# Reading the interface of a minibinder for a DUF86 protein

The target, a DUF86 domain-containing protein from Pseudomonadota: MPSRPPRHDPADCLTDIIDNAERIERYLAGMDRAAFEADGRTRDAVERCVERVCEAVHRLGDRAEALMPGDPWGDIRGTGNRLRHAYDRVDPDVIWAAARHEVPALAADARRALERLEDSDSDGG

The starting binder, 84 residues long: SLEERLKELKAKRKELKELIRPITKSYLESLREARAKGLQNDPELAAQREQKAMMLTFLKRDLRKTREEIKEVKEEIKEEKKKQ

Predicted structure:
Amino acid sequence: MPSRPPRHDPADCLTDIIDNAERIERYLAGMDRAAFEADGRTRDAVERCVERVCEAVHRLGDRAEALMPGDPWGDIRGTGNRLRHAYDRVDPDVIWAAARHEVPALAADARRALERLEDSDSDGG
Amino acid sequence: SLEERLKELKAKRKELKELIRPITKSYLESLREARAKGLQNDPELAAQREQKAMMLTFLKRDLRKTREEIKEVKEEIKEEKKKQ
Repeated sequence: MPSRPPRHDPADCLTDIIDNAERIERYLAGMDRAAFEADGRTRDAVERCVERVCEAVHRLGDRAEALMPGDPWGDIRGTGNRLRHAYDRVDPDVIWAAARHEVPALAADARRALERLEDSDSDGG
Repeated sequence: SLEERLKELKAKRKELKELIRPITKSYLESLREARAKGLQNDPELAAQREQKAMMLTFLKRDLRKTREEIKEVKEEIKEEKKKQ
């Protein structure tokens, strides 16, 4: 049984994932891959959001696998540094794939995990 | 409907292929260039290639799952038409 408020600590990490995924969605609105490659400012902004997502997953630690089972981000608990490193100075194609597919999928899982924490955490009443 | 779900799955399959293709090309180019320069064991270049390989692993897994779902939905549509 954790001695700290469980909703607050993991909820902050999950919220960071969600917030940065939403920023990426706004940055990429109406943009195709070619436009993304040509726009260094947007590329830099998206890359920082992806890095923040990786940092949030790293802060969750082994809780990521429990909270978001079956997700690639949750599966790499033992290689969390490698995932975080994967997005540092990364090929634009890898960032594009992360932004268009992997981060949105992770954010969906993070939303479900956050809802489960809020629901199951209060079942004493 | 099943037809709407099939359309969505086919669009997802197309997007996954479009994500995979350039990363595969970039991975192979990086490997070839490292070999040509005698840098196959350079840890920085190897880490960069590993980033690409990891993303390809995730995307290819999802592509396989999407292809399986397409087959299942197509079969279900076919069975529904037989019952009309």

The site spans helices and loops of the target, mixing nonpolar residues (Leu83, Val94, Trp96, Ala97) with polar and charged ones (Asp75, Arg82, Asp91, Arg100, His101, Glu102). The binder meets it with two helices.

All structures and outcomes here come from a computer model, with no laboratory measurement. Each round makes one replacement in the template, the best binder so far.

## Round 1: Arg61→Trp

Arg61, on the binder's second helix, only grazes target Asp75. What does a large aromatic ring do here?

Prediction: The variant scores below the template. The model cannot place it reliably, so contacts offer no explanation.

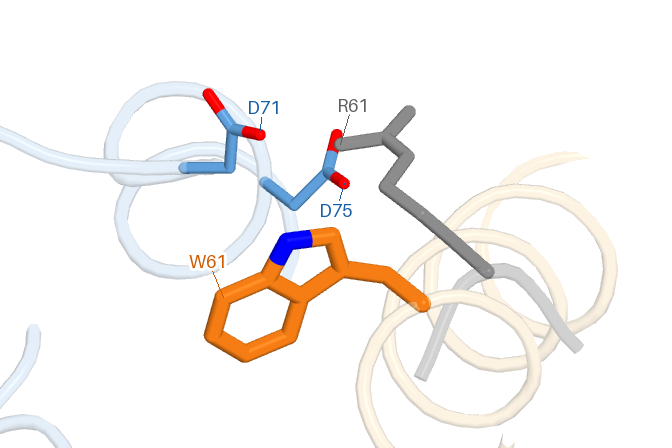
Arg61→Trp near target Asp71 and Asp75, with the old side chain gray, the new one orange and target residues blue. Each close-up shows one of several predicted models, with close polar atoms joined by dashes; only those that persist from model to model count as bonds in the text.

## Round 2: Gln51→Ile

Gln51, on the second helix, touches target Ala86 and hydrogen-bonds to its backbone. How does a branched hydrocarbon compare?

Prediction: It scores above the template and is carried forward. Ile51 rests against target Arg82, while binder Met54 gains target Gly78 and Thr79. Nonpolar packing along the arginine's stem may be worth more than the hydrogen bond.

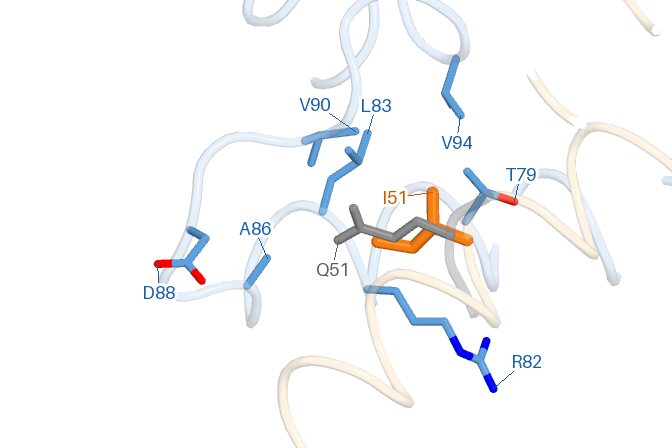
Gln51→Ile among target Thr79, Arg82, Leu83 and Ala86.

## Round 3: Leu59→Glu

Leu59, on the second helix, lies against target Ala97 and His101. How does an acid fare there?

Prediction: Binding is far less likely, by the model, which finds no dependable arrangement of the pair. A carboxylate may be costly to bury where leucine sits.

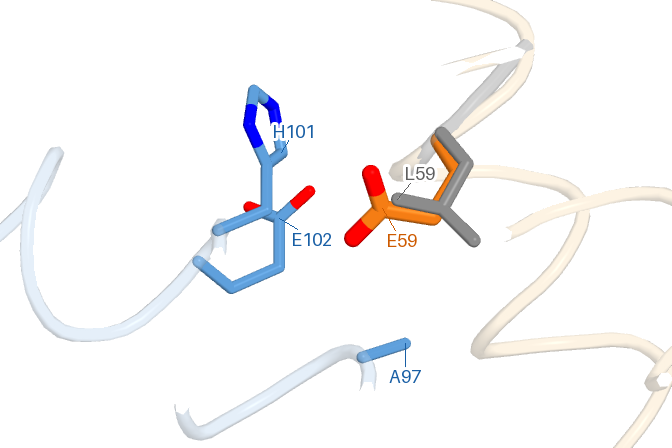
Leu59→Glu, with the variant laid onto the earlier pose beside target Ala97, His101 and Glu102.

## Round 4: Ile51→Trp

Ile51 leans on target Arg82. What follows from a much bulkier side chain?

Prediction: The design scores below the template. Trp51 reaches target Cys54, Leu83 and Val94, but binder Glu50 stops packing against target Arg82 and binder Met54 leaves target Gly78. The ring may displace its neighbors.

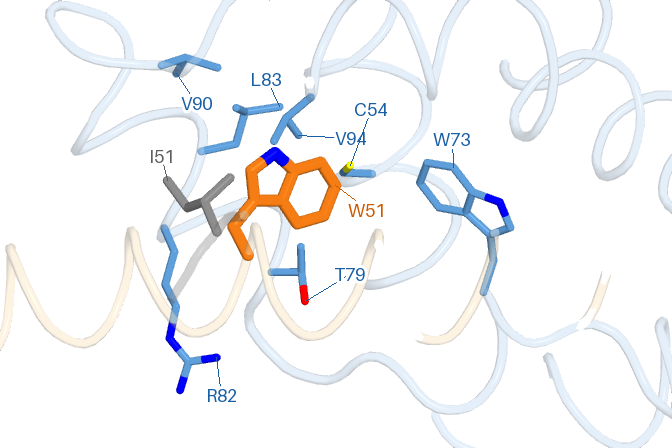
Ile51→Trp with target Cys54, Arg82, Leu83 and Val94.

## Round 5: Met54→His

Met54, on the second helix, covers target Asp75, Gly78, Thr79 and Arg82. How does a polar ring compare?

Prediction: The variant is more likely to bind, by the model, and becomes the template. His54 keeps the first three contacts and hydrogen-bonds to Asp75. A compact ring that both packs and bonds seems to suit this polar patch.

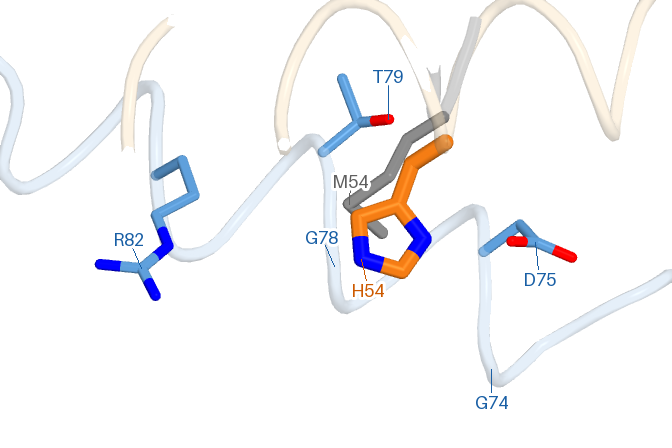
Met54→His beside target Asp75, Gly78, Thr79 and Arg82.

## Round 6: Leu59→Ser

Leu59 now rests on target His101. What happens with a small, uncharged polar residue?

Prediction: It scores far below the template. Ser59 hardly reaches His101, suggesting that lost packing hurts even when no charge is introduced.

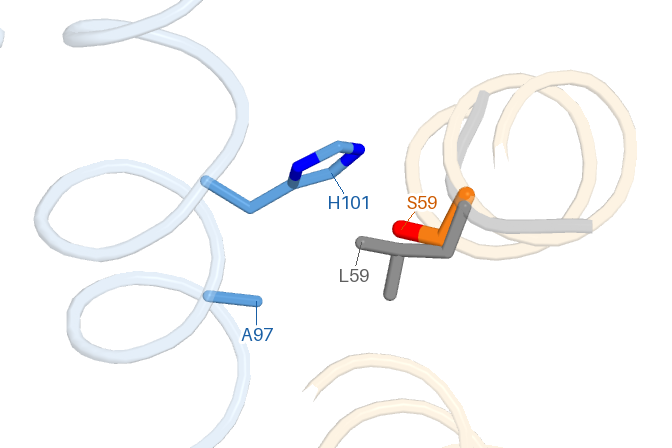
Leu59→Ser opposite target Ala97 and His101.

## Round 7: Glu50→Asn

Glu50, on the second helix, forms a salt bridge with target Arg82. What does a shorter, neutral amide do?

Prediction: By the model, binding becomes far less likely. Asn50 only brushes Arg82, and contacts shift along both binder helices. The lost charge pair may contribute, as may the wider rearrangement.

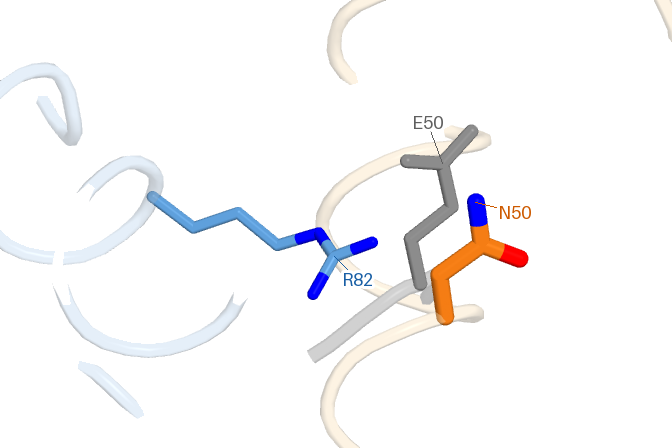
Glu50→Asn next to target Arg82.

## Round 8: Ser26→Gly

Ser26, on the first helix, hydrogen-bonds to target Asp91. Does removing its side chain matter?

Prediction: The design scores about level with the template, which stays. Gly26 has no lasting target contact, so the bond appears dispensable.

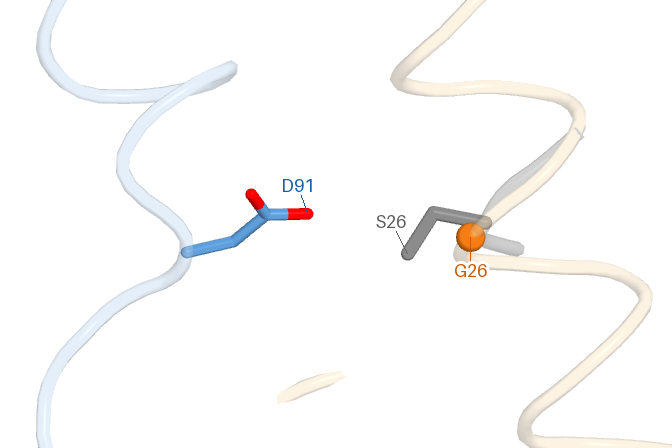
Ser26→Gly near target Asp91.

## Round 9: Glu15→Tyr

Glu15, on the first helix, makes a salt bridge with target Arg100. How does tyrosine fare?

Prediction: It scores far below the template. Tyr15 lies against target Arg100 and His101 and bonds to the arginine's backbone, but these contacts apparently cannot replace the charge pair.

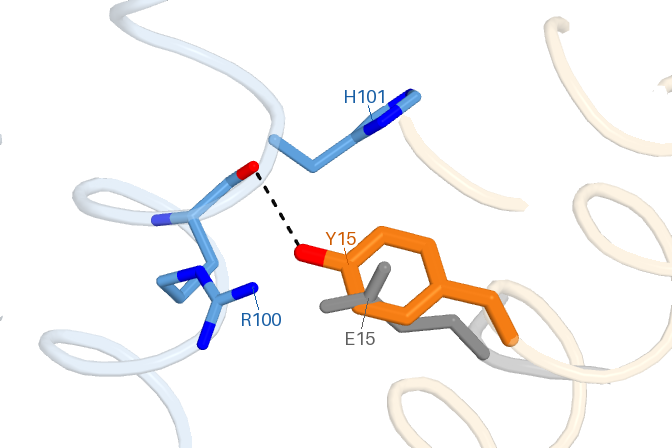
Glu15→Tyr beside target Arg100 and His101.

## Round 10: Lys65→Asn

Lys65, on the second helix, just skims target Gly70. What comes of shortening and neutralizing it?

Prediction: Binding is about as likely as before, by the model, and the template is unchanged. Asn65 has no steady partner, consistent with a peripheral position.

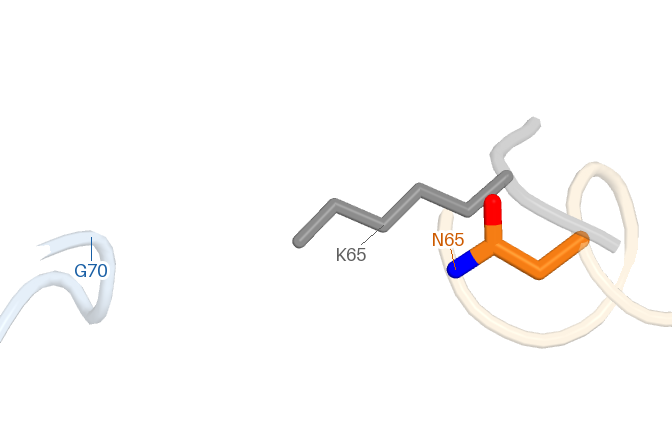
Lys65→Asn near target Gly70.

## Round 11: Phe58→Tyr

Phe58, on the second helix, sits among target Pro72, Ile76, His101 and Glu102. What difference does one hydroxyl make?

Prediction: The variant scores far below the template. Tyr58 loses Pro72 and Ile76, and binder His54 loses its bond to target Asp75. The hydroxyl may fit poorly against the nonpolar side of this pocket.

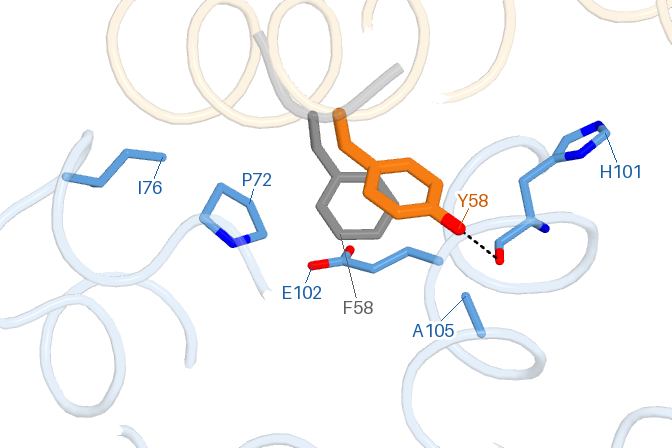
Phe58→Tyr among target Pro72, Ile76, His101 and Glu102.

## Round 12: Leu59→Ala

Leu59 contacts target His101. How does a smaller nonpolar residue compare?

Prediction: This design is far less likely to bind, by the model. Ala59 scarcely meets His101. Since alanine is nonpolar and favors helices, leucine's reach is probably what is missing.

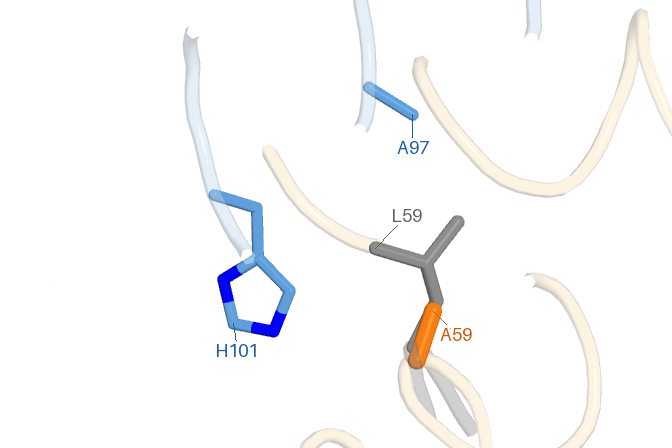
Leu59→Ala facing target Ala97 and His101.

## Round 13: Pro22→Ile

Pro22, within the first helix, touches target Asp93. What does isoleucine change?

Prediction: The variant scores above the template and takes its place. Ile22 touches the same aspartate. Elsewhere, binder Glu15 and Glu44 gain hydrogen bonds to target Trp96 and the Tyr87 backbone, respectively, though binder Glu50 loses its salt bridge. Removing proline may regularize the helix and let the binder settle differently.

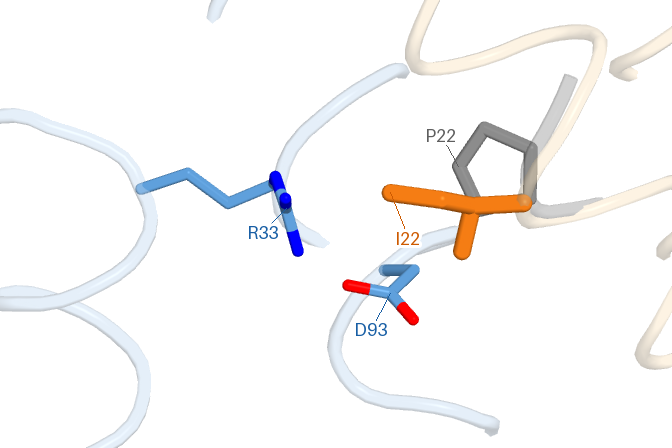
Pro22→Ile with target Arg33 and Asp93.

## Round 14: His54→Gln

His54 now contacts target Asp75 and Ile76 and hydrogen-bonds to target Thr79 and Glu102. How does a flexible amide compare?

Prediction: It scores far below the template. Gln54 bonds to target Arg82 instead, and binder Glu44 loses its backbone bonds to the target loop. Hydrogen bonding without the ring's shape seems insufficient.

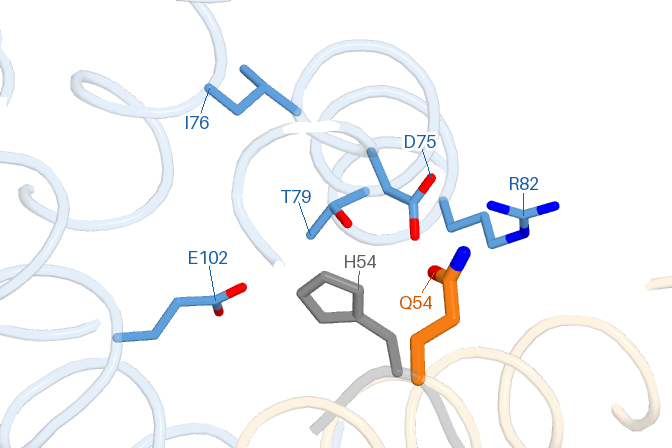
His54→Gln among target Asp75, Thr79, Arg82 and Glu102.

## Round 15: Glu44→Thr

Glu44, on the second helix, touches target Ala86 and Tyr87 and bonds to the backbone of Tyr87 and Asp88, close to the latter's negative charge. What does a short, neutral residue do?

Prediction: The model rates binding far less likely. Thr44 holds no steady contact, and binder Gln48 loses its bond to target Asp88. Reaching the loop probably outweighs any charge repulsion.

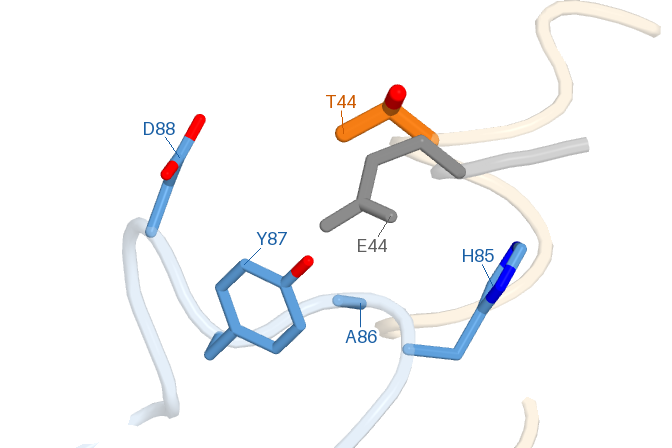
Glu44→Thr beside target Ala86, Tyr87 and Asp88.

## Round 16: Glu15→Gln

Glu15 now bonds to target Trp96 as well as pairing with target Arg100. What happens with a similar shape but no charge?

Prediction: The design scores far below the template. Gln15 trades both interactions for a bond to the Arg100 backbone, pointing to the carboxylate as the important feature.

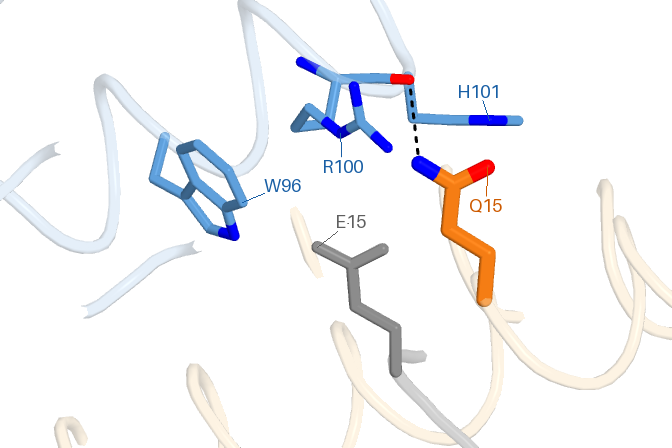
Glu15→Gln with target Trp96, Arg100 and His101.

## Round 17: Glu15→Asn

Glu15 still engages target Trp96 and Arg100. How does a shorter amide fare?

Prediction: Binding is far less likely, by the model. Asn15 hydrogen-bonds to Arg100 and its backbone, while binder Leu19 leaves target Trp96. Neutral bonds again seem a poor substitute for the salt bridge.

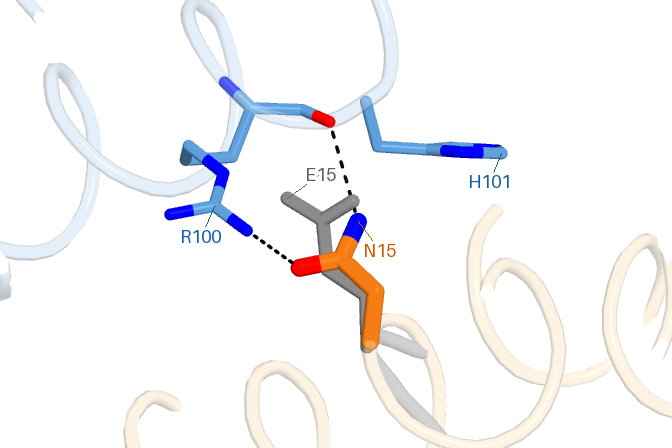
Glu15→Asn near target Arg100 and His101, with the old binder laid onto the new pose.

## Round 18: Ile23→Phe

Ile23, on the first helix, lies against target Asp93 and Val94. What does an aromatic ring bring?

Prediction: It scores below the template. Phe23 adds target Ala97, but binder Glu15 loses its salt bridge, and binder Ser26 and Glu44 each lose a hydrogen bond. The bulk may shift the binder's seating.

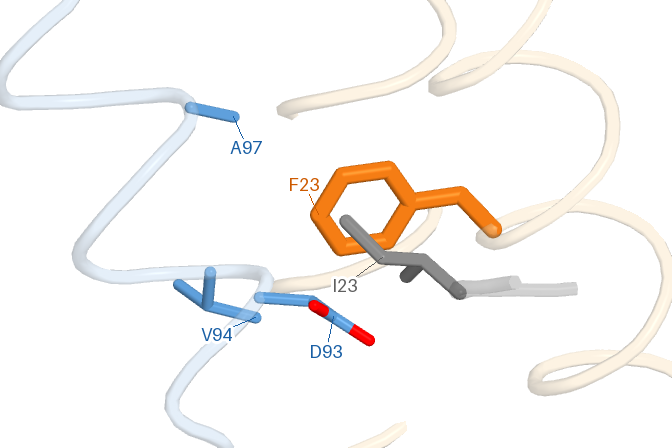
Ile23→Phe against target Asp93, Val94 and Ala97.

## Round 19: His54→Met

His54 touches target Asp75 and Ile76 and bonds to target Thr79 and Glu102. How does the original methionine do in this template?

Prediction: The variant is less likely to bind, by the model. Met54 touches target Gly78 and Thr79 without hydrogen bonds, supporting the idea that this patch favors a polar ring.

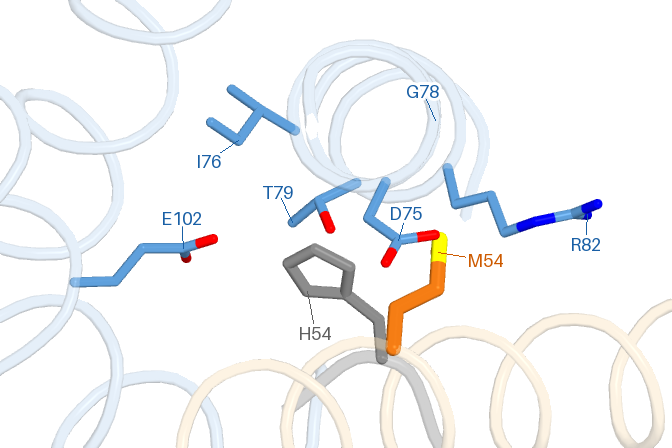
His54→Met among target Asp75, Gly78, Thr79 and Glu102.

## The final design and what the target wants

The best design carries Gln51→Ile, Met54→His and Pro22→Ile, and in the model it scores far above the start.

Its sequence: SLEERLKELKAKRKELKELIRIITKSYLESLREARAKGLQNDPELAAQREIKAHMLTFLKRDLRKTREEIKEVKEEIKEEKKKQ

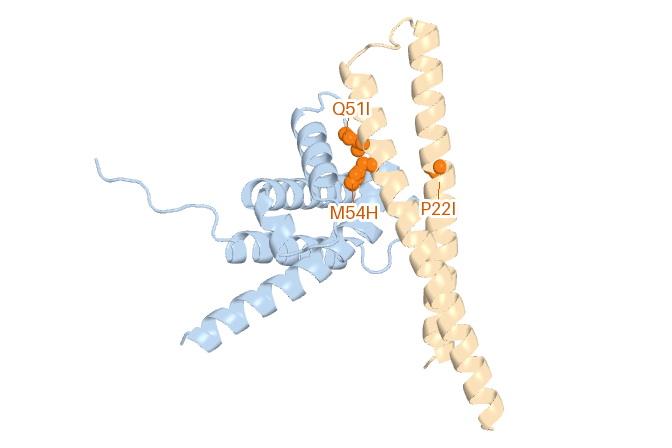
The final complex, with the target pale blue, the binder pale orange and side chains that differ from the start as orange spheres.

On the binder's second helix, the predictions favor closely sized nonpolar residues: Ile51 against target Arg82 and Leu83, and Phe58 and Leu59 around target His101. They also favor histidine at 54 for the polar patch at target Thr79, and a glutamate at 44 long enough to reach the target loop. Glu50 is preferred to asparagine, although its salt bridge is absent from the final model.

On the first helix, they favor Glu15 opposite target Arg100, isoleucine over proline at 22, and isoleucine at 23. Binder Leu19 and Met55 also cover nonpolar target surface but are untested, while positions 26 and 65 tolerate the one replacement each receives.

The predictions argue against neutralizing binder positions 15, 44 or 50, shrinking or charging 59, adding a hydroxyl at 58, and placing large aromatics at 23, 51 or 61. A side chain that gains contacts of its own can still cost the binder better ones elsewhere.